Q: The target is the ribonuclease VapC from Planctomycetota: MNPCFGDTSYFLAMLIPSDVNHAAAMRWARVNRRPIISTEYVVVEVGNFLSPPRTRRLLVRFMDTLRSSHRFSLIPASSDLLERGIRLYEDRSDKSWSLTDCISFVVMRERDISEALTGDRHFEQAGFRALLKQAP

The starting binder is a nanobody: QVQLVESGGGLVQAGGSLRLSCVVSGSNFFFSLNGWYRQAPGKQRELVAAIYLEDDTKYVDSVKGRFTISKDNAKKTVYLQMNSLKPEDTADYFCNLQDLLVDPDEVWGQGTQVTVSS

Structure prediction before any mutation:
Amino acid sequence: MNPCFGDTSYFLAMLIPSDVNHAAAMRWARVNRRPIISTEYVVVEVGNFLSPPRTRRLLVRFMDTLRSSHRFSLIPASSDLLERGIRLYEDRSDKSWSLTDCISFVVMRERDISEALTGDRHFEQAGFRALLKQAP
Amino acid sequence: QVQLVESGGGLVQAGGSLRLSCVVSGSNFFFSLNGWYRQAPGKQRELVAAIYLEDDTKYVDSVKGRFTISKDNAKKTVYLQMNSLKPEDTADYFCNLQDLLVDPDEVWGQGTQVTVSS
Repeated sequence: MNPCFGDTSYFLAMLIPSDVNHAAAMRWARVNRRPIISTEYVVVEVGNFLSPPRTRRLLVRFMDTLRSSHRFSLIPASSDLLERGIRLYEDRSDKSWSLTDCISFVVMRERDISEALTGDRHFEQAGFRALLKQAP
Repeated sequence: QVQLVESGGGLVQAGGSLRLSCVVSGSNFFFSLNGWYRQAPGKQRELVAAIYLEDDTKYVDSVKGRFTISKDNAKKTVYLQMNSLKPEDTADYFCNLQDLLVDPDEVWGQGTQVTVSS
């Protein structure tokens, strides 16, 4: 099966039932059998969003689930990956893509991944399909 | 090898209460979507209630206000508290699990019979 990329918006939608993307994320999660690739930078974004006391405990359970699953691959943070993300960020001064998005796009291109579990239109601007905006 | 074991069914008079339990093994459980379904003779299996995490719940209209689904992550158990039971609630009740972040396939229990006498 061809892998897809797991973006911050997908994970937050799964973890936060009031998230605007919750229903879409659940529809995909119920049927998606494809391997999911993400990055430790995405995990940092998830953790930052969950930092308030009400949601803080969700991160440990989220990480335990990812670590135990053969479906998920997390690409480690590295100086090389960060620098390549920064280069894309600088090269596209015409866009409002976050550094994390730029790192995600670098990973997706290198691994020939064309589809992401995301509701973020920036992925479409970068030439990828945003799966949460479509029916499974 | 995810396994689900239901218990708590039986015979009860109309207006009574029962609590169904579904004990899950072989799953992380925390991110599972859990449901209770029922099937009366000659009818299709229908969703009764579903729960994701602790507070994302859904109920079929005919049980709203009478039934409550809940889950205990430490015990890996899903409950269905059934109050104000009616003869129309008579059915085989099945628990169901979908381990959303690990395996989207549905897993079913063997069922437990609930009979509500008038």

Where does it sit?

A: Its three CDR loops cover a mostly helical surface, where the target's hydrophobic M14, L15, M26 and F62 lie among arginines such as R30, R33 and R61. Numbering runs sequentially along each chain, not by an antibody scheme. All structures and effects on binding here are computed, not measured.

Q: The first trial is Q98G, in the binder's CDR3. Q98 rests against target R30 and hydrogen-bonds to its side chain and backbone. How is the favourability of binding affected?

A: It is predicted to fall sharply. G98 makes no lasting contact, and binder L33 loses target M26. The glutamine's hydrogen bonds probably anchor the loop.

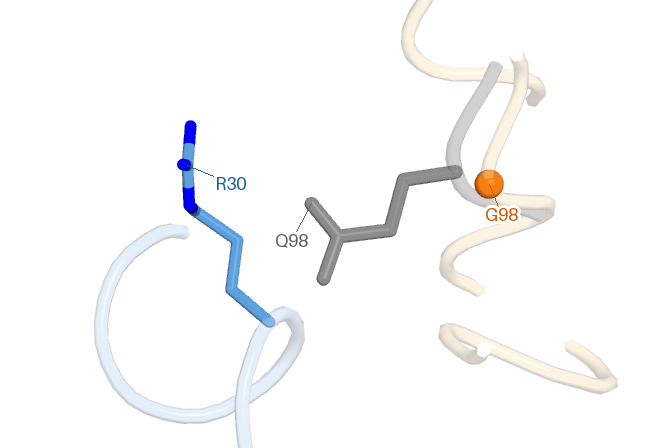
Q98G beside target R30, with the old side chain gray, the new one orange and target residues blue. Only one of the repeated predictions is pictured each time, with dashes for its possible hydrogen bonds; a bond that most other predictions lack is treated as absent in the text.

Q: Next come F31D, Y52Q and D56S together. In CDR1, F31 packs against target L15, R61, F62 and T65. In CDR2, Y52 meets target M14, H22 and M26, hydrogen-bonding to M14's backbone, while D56 touches P17 and bonds to H22. What is the effect on affinity?

A: Predicted affinity drops steeply, with no reliable placement of the binder. Stripping two aromatic rings from a hydrophobic surface is a plausible cause, but the swaps can't be separated.

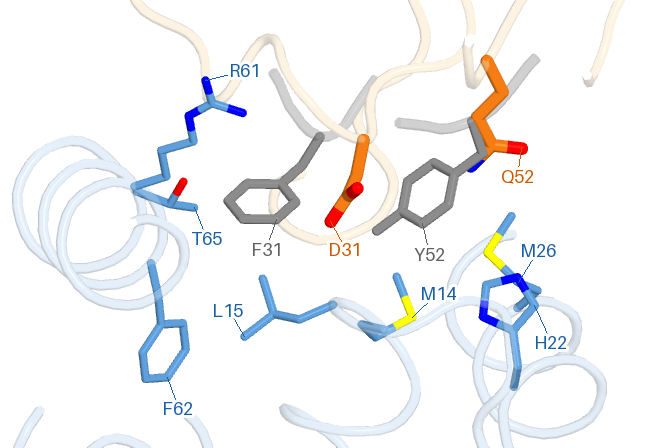
F31D and Y52Q near target M14, L15, H22 and F62.

Q: N28, in CDR1, hydrogen-bonds to target T65. Is N28D an improvement?

A: No, modelled binding is neither better nor worse. D28 only grazes T65, so that bond seems dispensable.

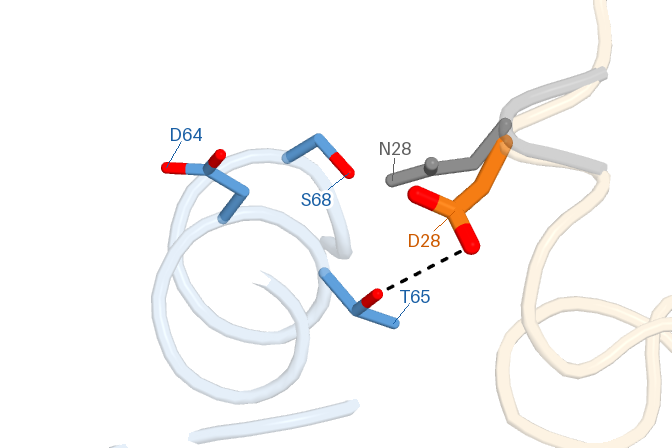
N28D with target D64, T65 and S68.

Q: F31T, Y52A and D56T replace the same two rings and H22-bonding aspartate. Does this variant gain or lose affinity?

A: It loses heavily in the prediction, and its position is uncertain. These small side chains probably can't fill the space the rings occupied.

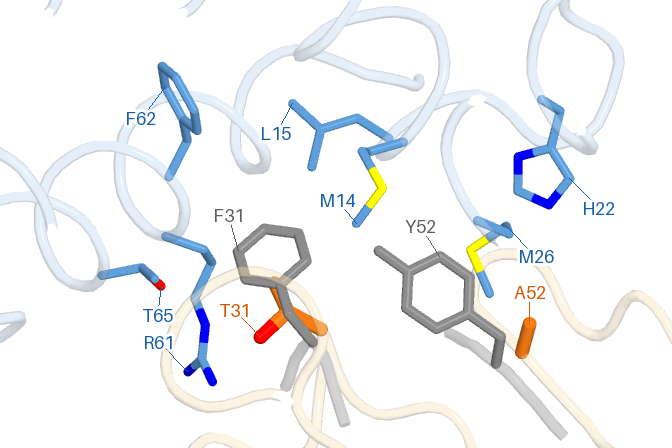
F31T and Y52A near target M14, L15, M26 and F62.

Q: D105, in CDR3, forms a salt bridge with target R33. How does D105E affect binding?

A: Binding is predicted to become more favourable, making this the parent sequence, the best so far, on which later swaps build. The bridge persists, while binder L101 gains target F62 and binder V102 gains target S69. The longer acid may let the loop settle without surrendering the charge pair.

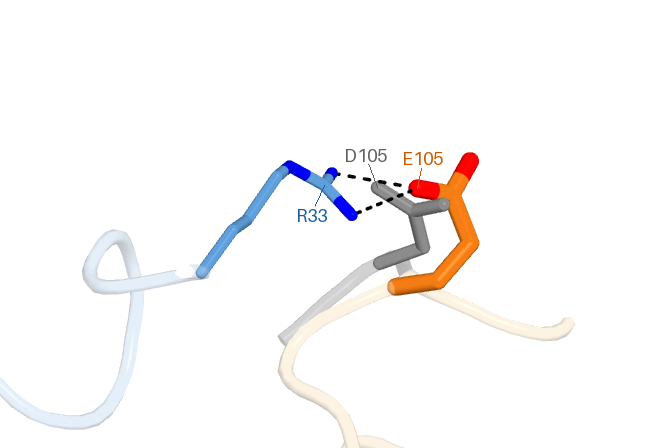
D105E beside target R33.

Q: L53, in CDR2, lies against target L15 and P17. Evaluate L53F.

A: Computed affinity decreases greatly. F53 leaves both partners for target L58, and binder V102 picks up target T65. The ring is probably too bulky for the leucine's niche.

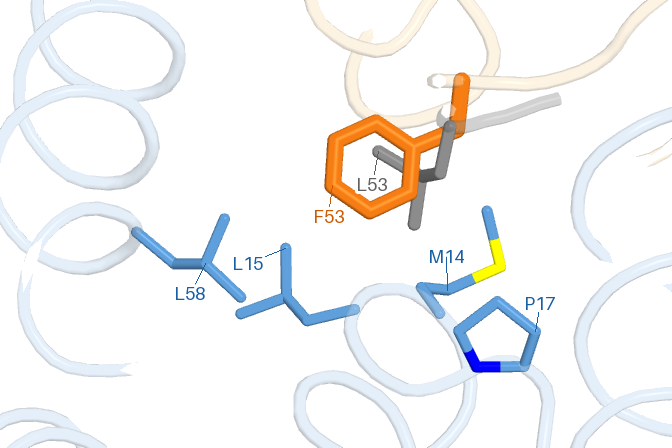
L53F among target M14, L15, P17 and L58.

Q: Binder F30 covers target L58 and R61. In CDR3, L100 contacts target M14, M26, A29 and R30, and L101 contacts M14, F62 and T65. Do F30K, L100R and L101I together improve binding?

A: No, the prediction is a major regression, without a dependable binding mode. Two new positive charges at hydrophobic contacts near target arginines may be responsible, though no swap is isolated.

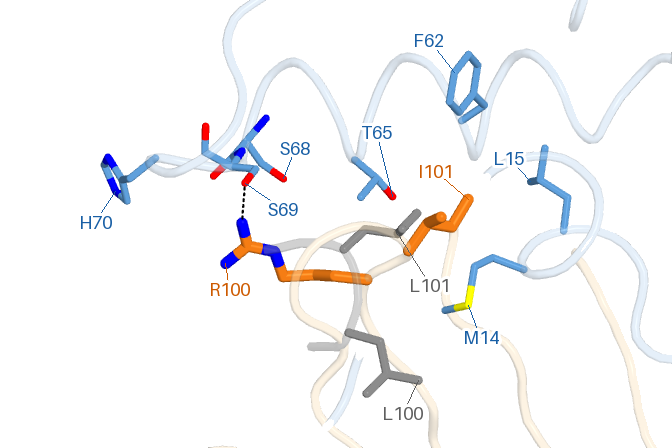
L101I and L100R near target M14, L15, F62 and T65.

Q: V102, in CDR3, touches target S69. Does V102L gain or lose affinity?

A: It loses predicted affinity. L102 adds target T65, S68 and a backbone hydrogen bond to R71, but binder P104 comes off target R30. The extra bulk may shift the loop, costing more than the added contacts return.

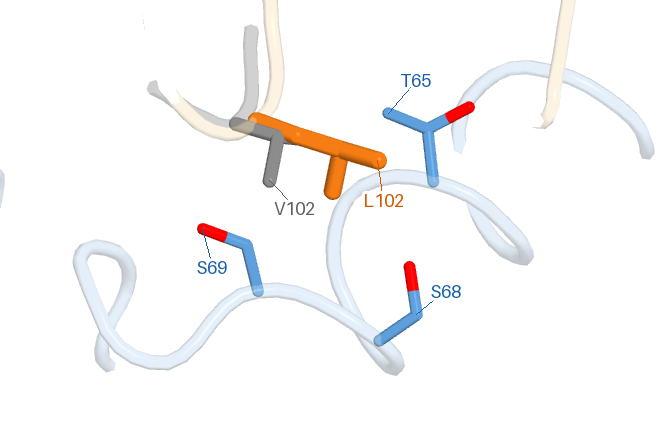
L102 from the V102L swap, with target T65, S68 and S69.

Q: In this parent sequence, binder N28 rests on target T65. What does N28S do to the favourability of binding?

A: It goes down in the model. S28 hydrogen-bonds to T65 and binder P104 gains target N32, so the contacts don't explain the decline.

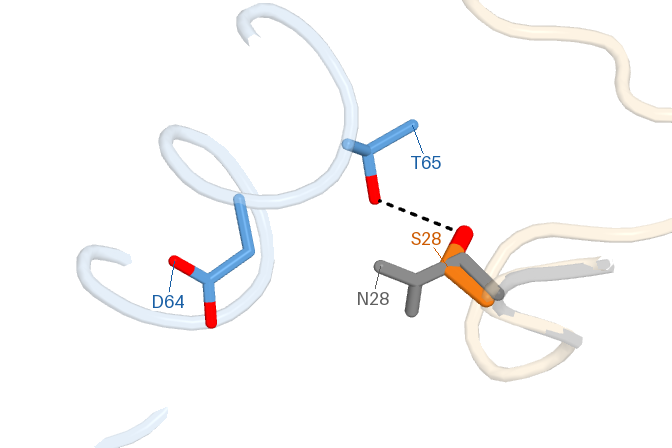
N28S beside target D64 and T65.

Q: Now take L53G, Q98G and D103G. These remove packing against target L15 and P17, the hydrogen bonds to R30, and a CDR3 salt bridge to R33. What happens to affinity?

A: It is expected to fall a long way, and no convincing complex emerges. Q98G was already damaging alone, and further glycines may loosen the loops.

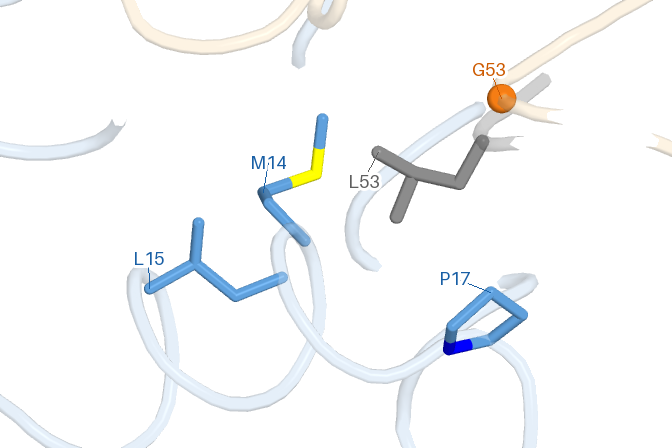
L53G near target M14, L15 and P17.

Q: Binder L101 sits against target M14, F62 and T65. Does L101W improve binding?

A: Yes, it is a predicted improvement and becomes the parent sequence. W101 keeps those partners and adds target F11, L15 and a backbone hydrogen bond to R71. The broad indole seems to fill a hydrophobic pocket that leucine only partly occupied.

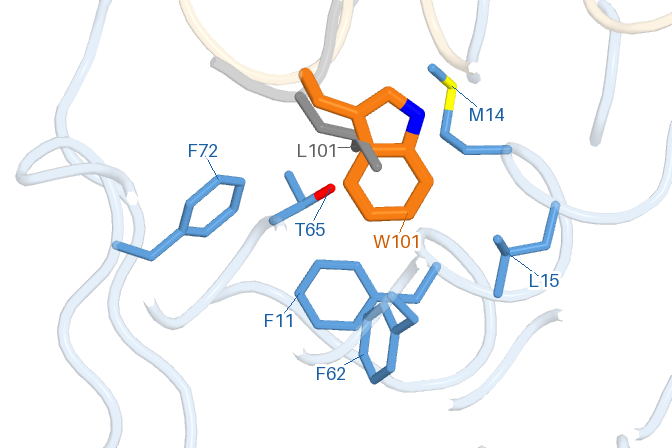
L101W among target F11, M14, L15, F62, T65 and F72.

Q: F31Y, Y52M and L100M alter the ring by target L15 and F62, and both residues sharing target M14 and M26. Is affinity gained or lost?

A: Much is lost in the prediction, and the binder has no trustworthy placement. The swaps are fairly conservative, which suggests that shape matters at one or more of these positions.

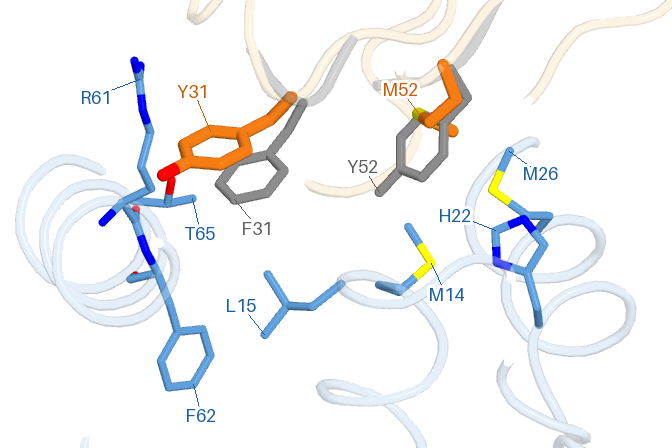
F31Y and Y52M, laid onto the earlier design's pose, near target M14, H22, M26 and F62.

Q: Binder D103 forms a salt bridge with target R33. How does D103N affect binding?

A: Modelled binding is essentially unaffected. N103 holds no steady contact, and binder P104 loses target V31. The bridge may be redundant, with binder E105 available to pair with R33.

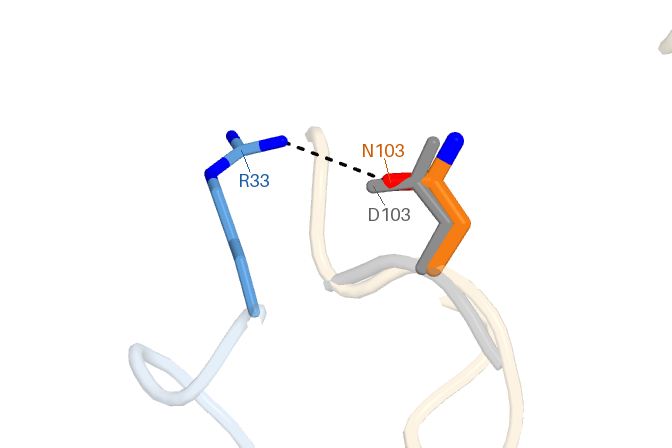
D103N beside target R33.

Q: D55, in CDR2, just brushes target P17. Evaluate D55T.

A: There is no discernible effect on predicted affinity. T55 also only skims P17, and binder L53 packs against target L15. Position 55 appears peripheral.

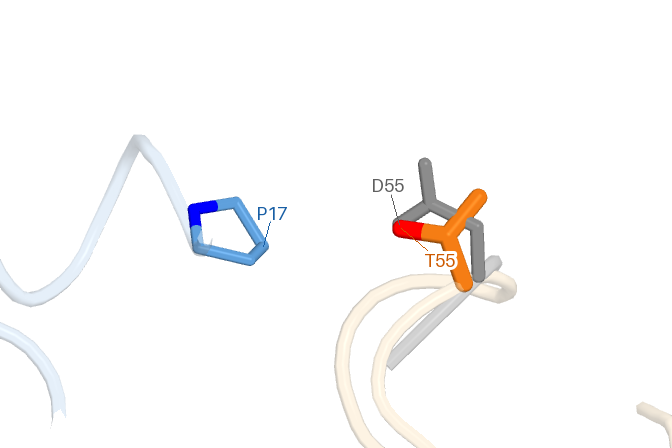
D55T beside target P17.

Q: L33, in CDR1, leans on target R30. Is L33I an improvement?

A: No, it is a severe computed regression, leaving the binding mode unresolved. Isoleucine branches closer to the backbone and may crowd its neighbours, though one contact hardly explains so large a loss.

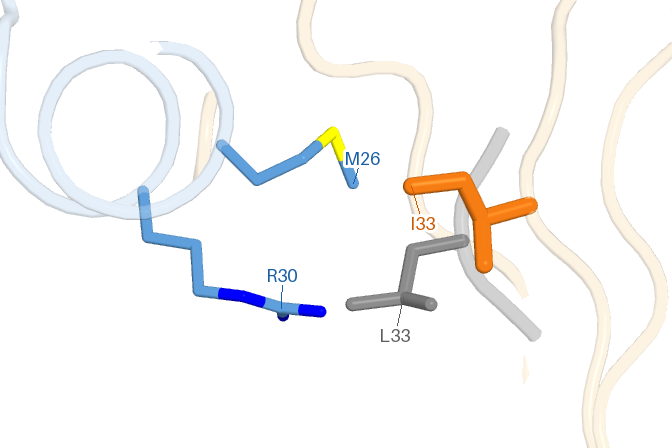
L33I near target M26 and R30.

Q: T57, in CDR2, has no stable contact with the target. Does T57I gain or lose affinity?

A: Neither; predicted affinity is about the same. I57 also stays clear of the target, which probably explains the tolerance.

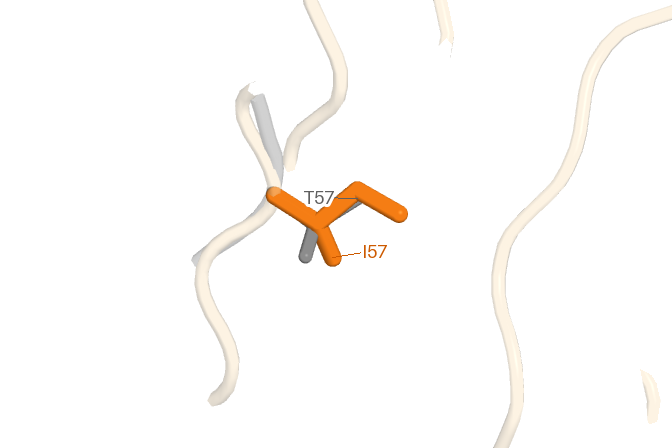
T57I, with no target residue close enough to draw.

Q: Consider N34V, T57I and D103N together. Neither N34, in CDR1, nor T57 steadily touches the target, while D103 pairs with target R33. How is binding affected?

A: Its predicted favourability goes up, and all three swaps are kept. None of the new residues makes a lasting contact, and binder P104 loses target V31, so contacts don't account for the gain. T57I and D103N were each neutral, which points to N34V, perhaps through support of the loops, or to the combination. N34V is never tried alone.

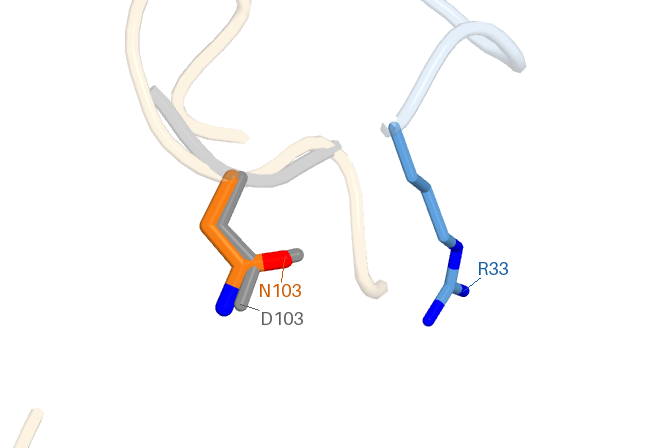
D103N, one of this trial's three swaps, beside target R33.

Q: Which design is best overall?

A: That last one, carrying N34V, T57I, L101W, D103N and D105E. It is predicted to bind far better than the start, with a confidently modelled interface: QVQLVESGGGLVQAGGSLRLSCVVSGSNFFFSLVGWYRQAPGKQRELVAAIYLEDDIKYVDSVKGRFTISKDNAKKTVYLQMNSLKPEDTADYFCNLQDLWVNPEEVWGQGTQVTVSS

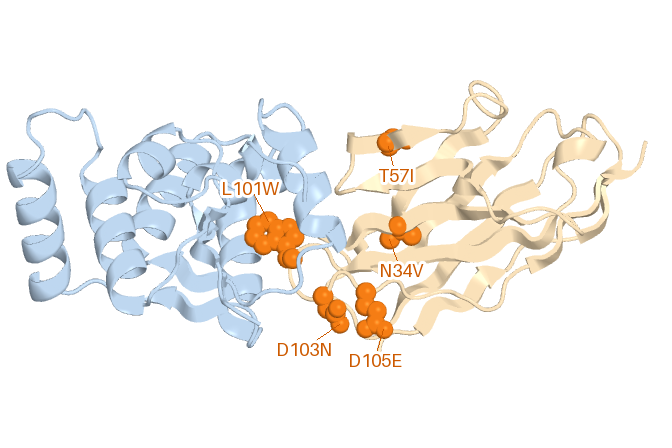
The final complex, with the target pale blue, the binder pale orange and side chains that differ from the start as orange spheres.

Q: What does this target want from a binder?

A: The predictions favor a closely fitted hydrophobic centre. Binder W101 supplies a large aromatic for the target pocket around F11, M14, L15 and F62, also reaching L66 and F72 in the final design. Binder F30, F31, Y52 and L100 cover the surrounding surface and look worth keeping, although they are only changed in groups. Leucine is preferred at binder positions 33 and 53, and valine over leucine at 102.

Around that centre, the predictions favor binder Q98 for hydrogen bonds to target R30, glutamate at 105 facing target R33, and asparagine or aspartate over serine at 28. Binder positions 55, 57 and 103 tolerate the single swaps tried. Avoid glycine at 98, extra bulk at 53 or 102, and sets of swaps that put small or charged residues in place of the hydrophobic contacts.